# Side-chain replacements in a minibinder against a putative helix-turn-helix domain protein

The target is a putative helix-turn-helix domain protein.

Target sequence: MDMNNISPQSKRIRELRIELQLSQEDFAERLKLKRNTISLIENGKRNASNRTLKDICDAWSVSYDWLANGIGNMFCAKDTDKEFAQLIGKLSKTENELERELILKMFKLNKKYLALFNNMLDSLLEIEE

Starting minibinder: SEEIREIIEFLEKMVRQARVYYALVNRSEKLSPEAKEAIKKLIREFIEILKQQIKELKEELAQ

Predicted complex (target, then binder):
């Protein structure tokens, strides 16, 4: 019964939040909203403002056309970090066991990423040969 | 304190990007189920490490 009374846009907002693995509280916090506001939006009892829709798109690289109207893909490829995009591309082309192990190793070295970022701040963006 | 705040914002952005990546992997039609689960597990672990770092930095900023 409640599913039939909920707008498609409200259902997409809930779908997005679940796909991002976020509680209503964590989702609301990033948007500077109360958890209850997210609950009301998802249940169709309150319309998301245009500002809220734009804030969602900015926070998680969501396509406005998809969020507002259900058109196209959920996420904008343009906002994906270059390193993550290359990773997705390599994994999509398939089953290189050595590349998969390298990817796993890179994710385990989170402190290395932070150190690399700090060094880049000190000496500008340089591309190393 | 301003440097700490900037680092927190960067790490929070990285968490958001990682969550988008998790969703993209989960929704992929090109990855085998085994590859999806391995990558999703790695991304979840990465997110938890970032969240712990953010928590520690926020505690330092509060002092």

All structures and effects on binding described here come from computational prediction rather than measurement.

Step 1. Y21F and R27H, both in helix 1 of the starting binder, are predicted to destabilize the complex severely. R27 forms salt bridges with target E15 and E19, and Y21 rests on target F84. The variant cannot be placed reliably. Losing the salt bridges to a shorter, mostly neutral histidine is a plausible cause, though neither replacement is tested alone.

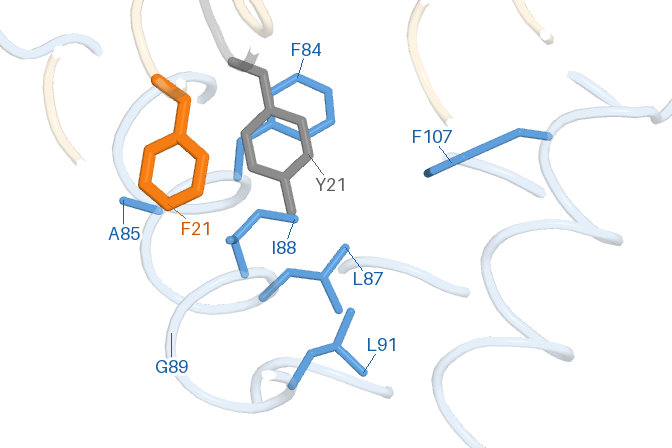
Y21F near target F84, L87 and I88, with the old side chain in gray, the new one in orange and target residues in blue. Only one of the repeated predictions is pictured each time, with dashes for its possible hydrogen bonds; the text counts only contacts that most of the models share.

Step 2. With Y21M and the loop replacement L31E, predicted binding is essentially unchanged. In a shifted pose, M21 keeps the contact with target F84 and also reaches F117, while position 31 has no steady partner before or after. An aromatic ring at 21 thus appears dispensable. The starting sequence remains the working design.

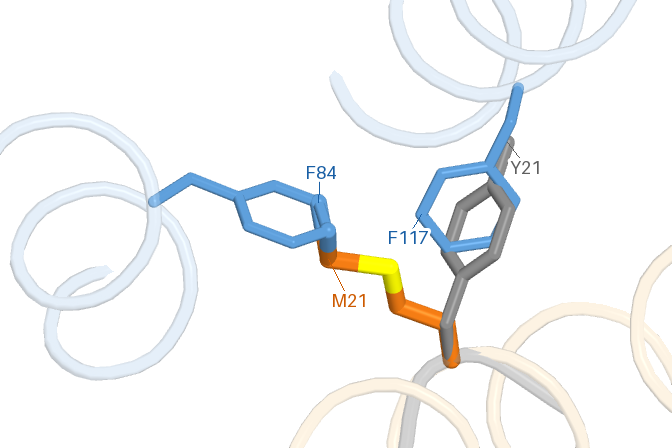
Y21M beside target F84 and F117, with the old binder superimposed on the new pose.

Step 3. L11T in helix 1 and F46D in helix 2 are predicted to boost binding. F46 only grazes target F84, whereas D46 forms a salt bridge with target K108. This is the likelier source of the gain, since position 11 holds no lasting contact. The binder also shifts, bringing L24 onto target F84, L31 onto target I88 and F10 onto target N110. Both replacements enter the working design.

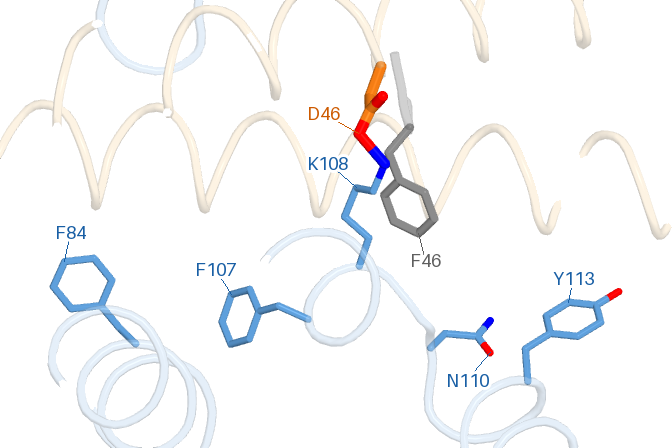
F46D with target F84, F107, K108, N110 and Y113.

Step 4. A23M, L31N and I39R together are computed to be highly unfavorable. All three alter nonpolar side chains at the interface: A23 lies against target E19 and F75, L31 against target I88, and I39 of helix 2 against target L91 and L104. No dependable pose emerges, perhaps because arginine suits those leucines poorly or methionine crowds the site.

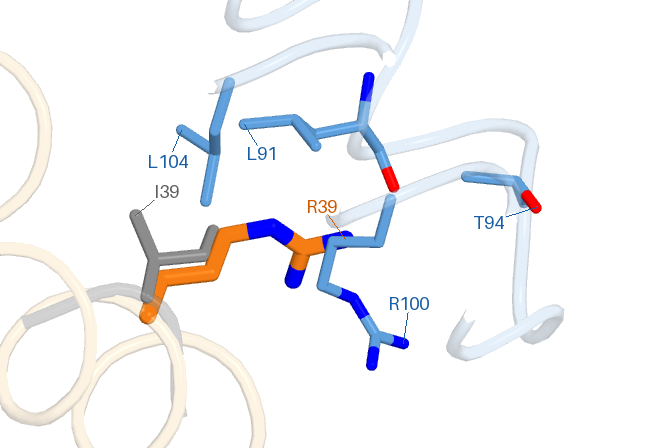
I39R near target L91, R100 and L104, with the variant superimposed on the earlier pose.

Step 5. Predicted binding is sharply reduced by R19M and V20F in helix 1. R19 hydrogen-bonds to the backbone of target L20 and Q21, and V20 fits against target W60 and F75. The variant's placement is uncertain, but a methionine side chain cannot donate those bonds, and phenylalanine may be too large for the valine's space.

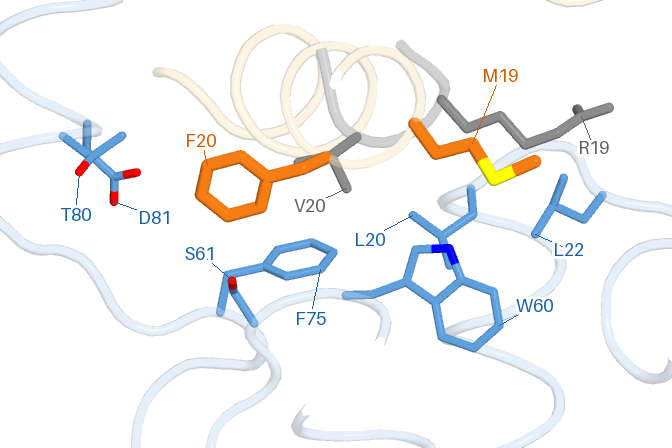
V20F and R19M with target L20, L22, W60 and F75.

Step 6. The variant carrying R19E and L31I is predicted to bind far more weakly. E19 gains a salt bridge to target R30 and a hydrogen bond to target W60, but the arginine's backbone bonds disappear, and binder R16 loses its packing against R30 and W60. Since I31 still meets target I88, the charge reversal is the more probable cause.

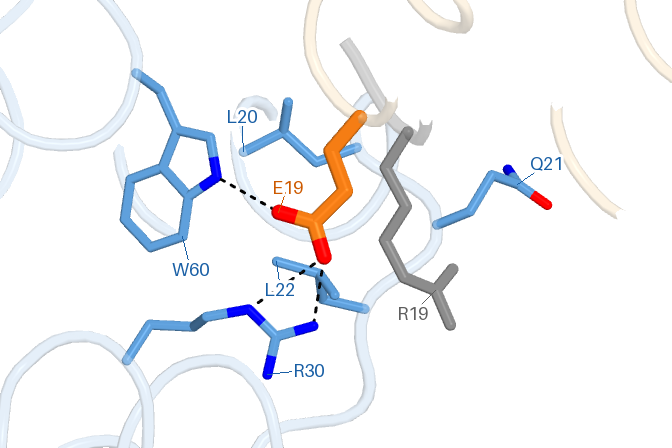
R19E among target L20, Q21, L22, R30 and W60.

Step 7. V25A in helix 1 and L42F in helix 2 are predicted to stabilize the complex. F42 keeps the leucine's contact with target L104 and trades E101 for K108, while position 25 still only brushes target F84. As the pose shifts, binder L31 reaches target L91 and binder I39 reaches target F84 and L87, although F10 leaves target N110. Broader hydrophobic packing may explain the gain, and both replacements are kept.

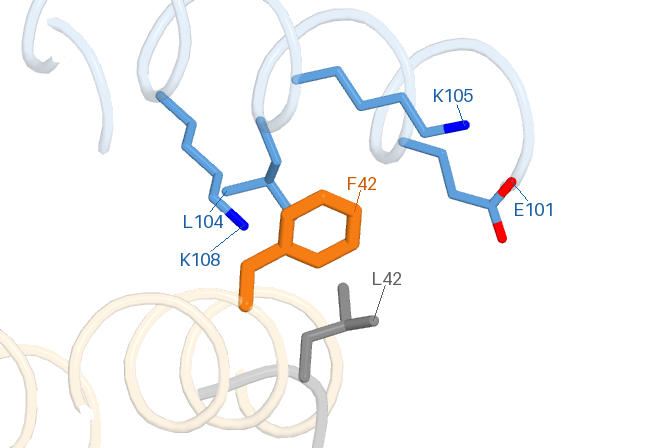
L42F beside target E101, L104, K105 and K108.

Step 8. The reversion A25V, paired with A35I in helix 2, is predicted to diminish binding. V25 now presses on target F84, but I35 loses the alanine's faint contacts with target L91 and R100. Binder L24 also moves off target F84, and binder L31 off target L91 and S92. Added bulk at either site may displace these neighbors.

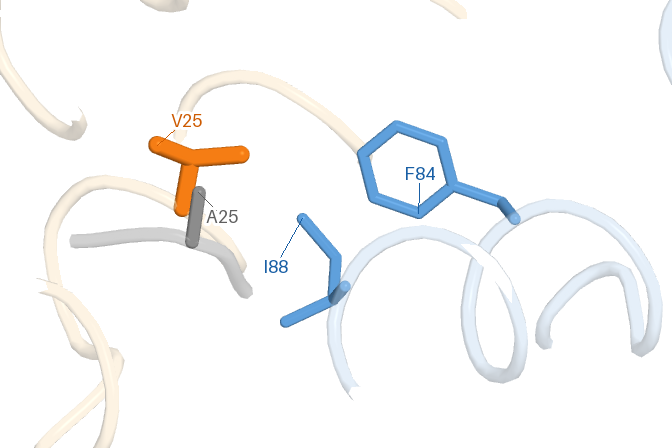
A25V next to target F84 and I88.

Step 9. Y22R in helix 1 with E48D in helix 2 is computed to be unfavorable. R22 lies against target Q21, as the tyrosine does, and adds a hydrogen bond to the backbone of target L20, while binder R19 loses its packing on that leucine. The pose shifts, and position 48 has no steady contact in either form. These changes do not clearly explain the loss.

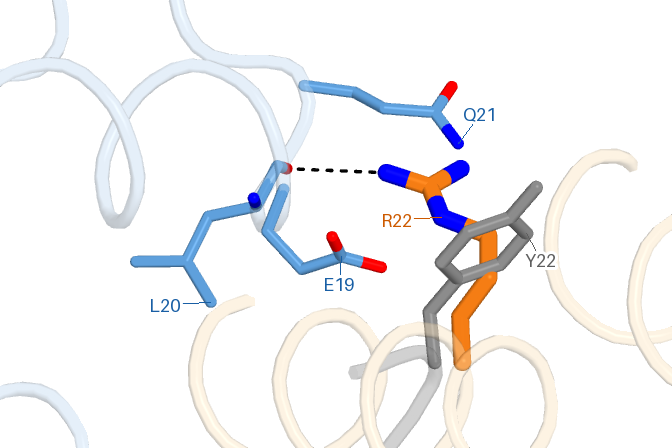
Y22R alongside target E19, L20 and Q21.

Step 10. With V20L and the loop replacement K30A, predicted binding is greatly reduced. The new leucine keeps target F75 but loses W60. Binder R16 also leaves target A59, and binder R27 loses its salt bridge to target E15. Because K30 only skims target I88 and S92, a poor fit of the longer side chain at 20 seems the better explanation.

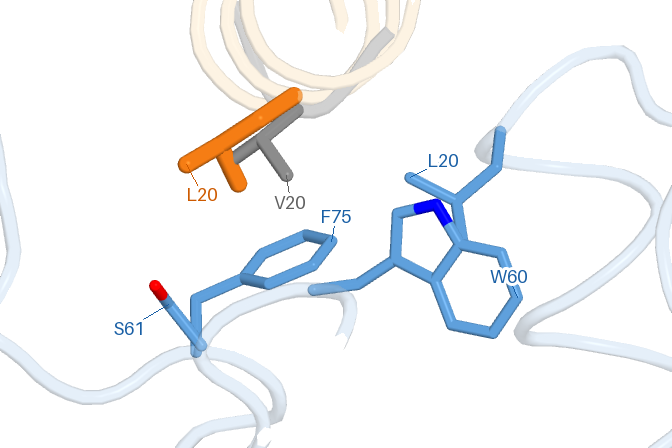
V20L with target L20, W60, S61 and F75.

Step 11. I7A, N26P and D46S are predicted to destabilize the complex greatly. In the working design, N26 hydrogen-bonds to target E19, D46 lies against target K108, and I7 has no regular target partner. The variant has no reliable pose. Proline may distort helix 1, and serine removes the negative charge near K108, but these effects cannot be separated.

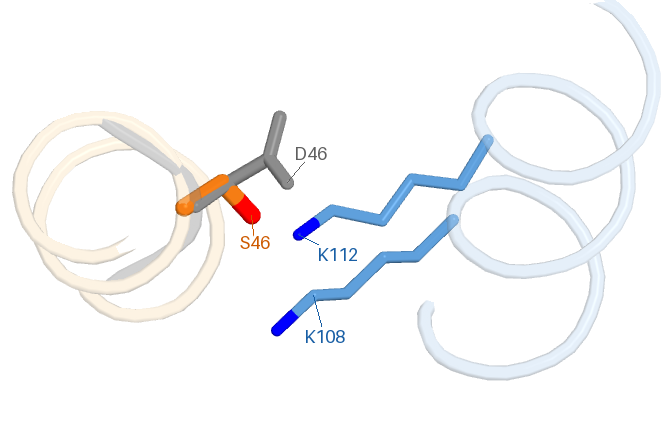
D46S near target K108 and K112, with the variant overlaid on the earlier pose.

Step 12. Predicted binding is improved by Y21K, Y22R and E34D. K21 exchanges the tyrosine's hydrogen bonds to target D81 and K111 for a salt bridge with D81, and still lies against target F84. R22 again bonds to the backbone of target L20, while position 34 in helix 2 stays marginal to target R100. Binder R19 and L24 lose packing on target L20 and F84, respectively. Given step 9, K21 is the likeliest contributor, though it is not isolated. All three join the working design.

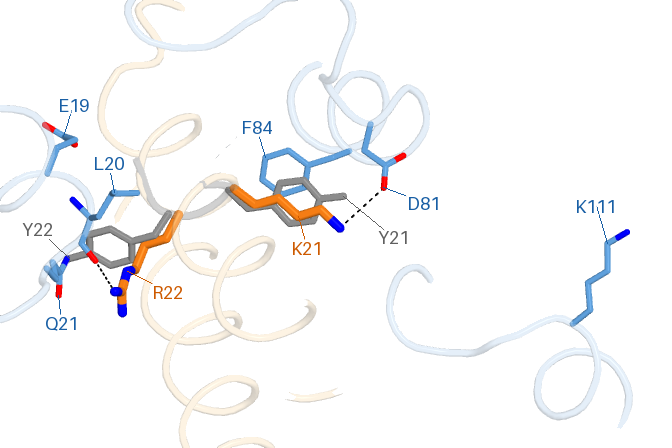
Y21K and Y22R with target L20, Q21, D81, F84 and K111.

Step 13. A35Y with D46W is computed to be strongly unfavorable. The salt bridge to target K108 is lost and the binder adopts a different pose, with W46 on target F117 and Y35 lacking a steady partner. Together with step 3, this suggests that an acid suits position 46 better than an aromatic ring.

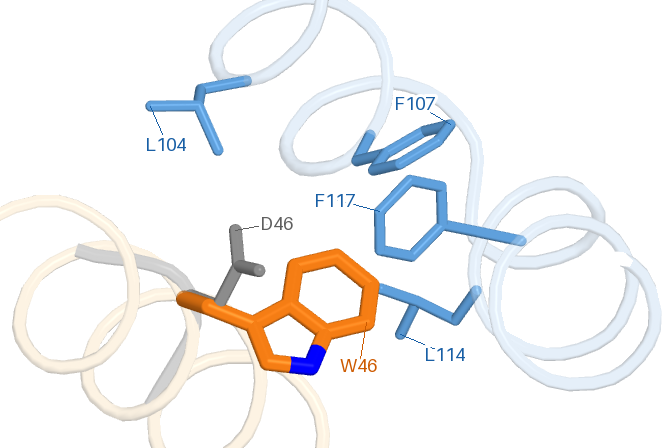
D46W near target L104, F107, L114 and F117, with the old binder overlaid on the new pose.

Step 14. L31R, F42L and I43E are predicted to diminish binding drastically. L31 covers target I88, L91 and S92, F42 meets target L104 and K108, and I43 sits on target F84. No trustworthy arrangement is found for the variant, plausibly because it brings charges to a largely hydrophobic surface.

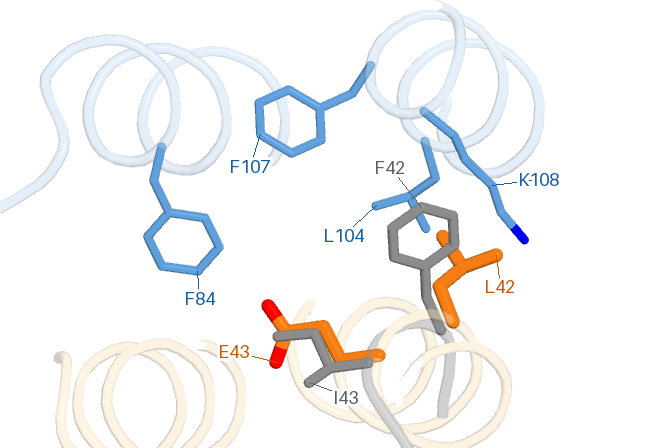
F42L and I43E with target F84, L104, F107 and K108, the variant being superimposed on the earlier pose.

Step 15. The binder with A25E and K30I is predicted to bind much more weakly. A25 lightly touches target F84 and I88, and K30 lightly touches target S92. Glutamate may be poorly tolerated beside those nonpolar residues, but such faint contacts and an unresolved pose leave the cause open.

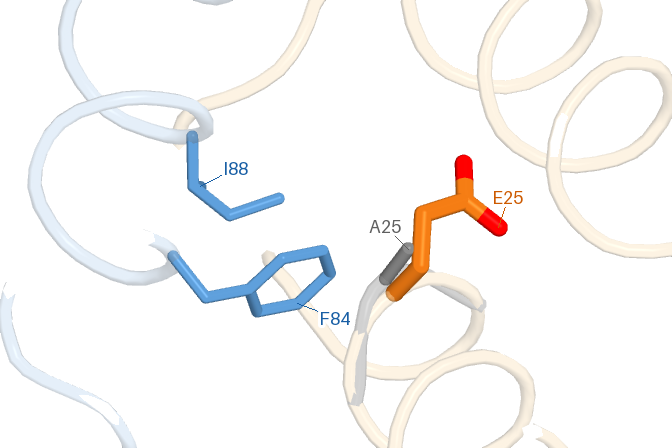
A25E beside target F84 and I88, with the variant overlaid on the earlier pose.

Step 16. V20L with K21R is computed to be highly unfavorable. R21 preserves the salt bridge to target D81 and the contact with F84, and adds target F107. As in step 10, the leucine loses target W60 and binder R16 loses target A59. The repeated pattern points to V20L, although it is never tested alone.

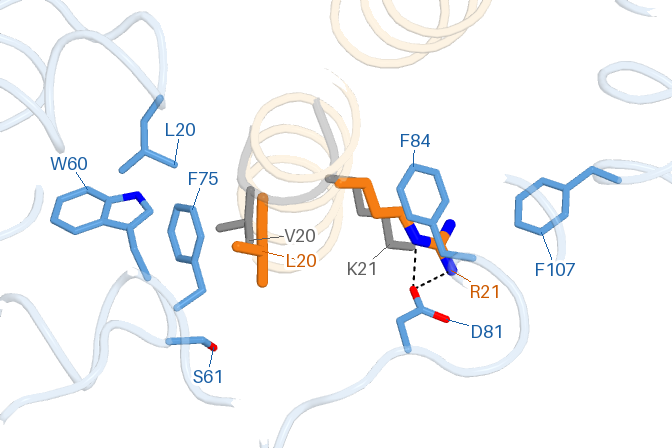
V20L and K21R with target W60, F75, D81, F84 and F107.

The best design overall is the working design from step 12, which is predicted to bind far more tightly than the start and has a confidently modelled interface. It carries L11T, Y21K, Y22R, V25A, E34D, L42F and F46D.

Final sequence: SEEIREIIEFTEKMVRQARVKRALANRSEKLSPDAKEAIKKFIREDIEILKQQIKELKEELAQ

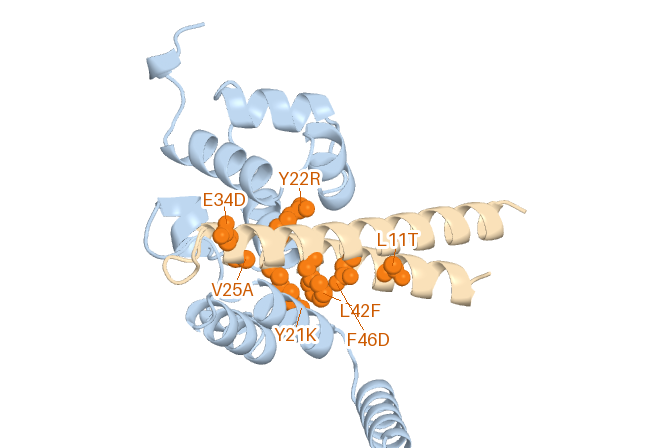
The final complex, with the target in pale blue, the binder in pale orange and side chains that differ from the start as orange spheres.

On binder helix 1, the predictions favor compact nonpolar residues flanked by basic and polar ones. V20, A23 and L24 cover target F75, while V20 and R16 meet target W60. R27 pairs with target E15 and E19, and K21 with target D81. R19 donates hydrogen bonds to the target backbone at L20 and Q21, and N26 bonds to target E19. R22 adds a backbone bond of uncertain value.

In the loop and helix 2, the predictions favor hydrophobic side chains at 31, 39, 42 and 43 over target F84, L87, I88, L91 and L104, with an acid at 46 facing target K108. As far as combined replacements allow a judgment, they disfavor side chains larger than valine at 20, added bulk at 25 and 35, loss of arginine at 19 or 27, an aromatic ring at 46, and charges at 39 or 43.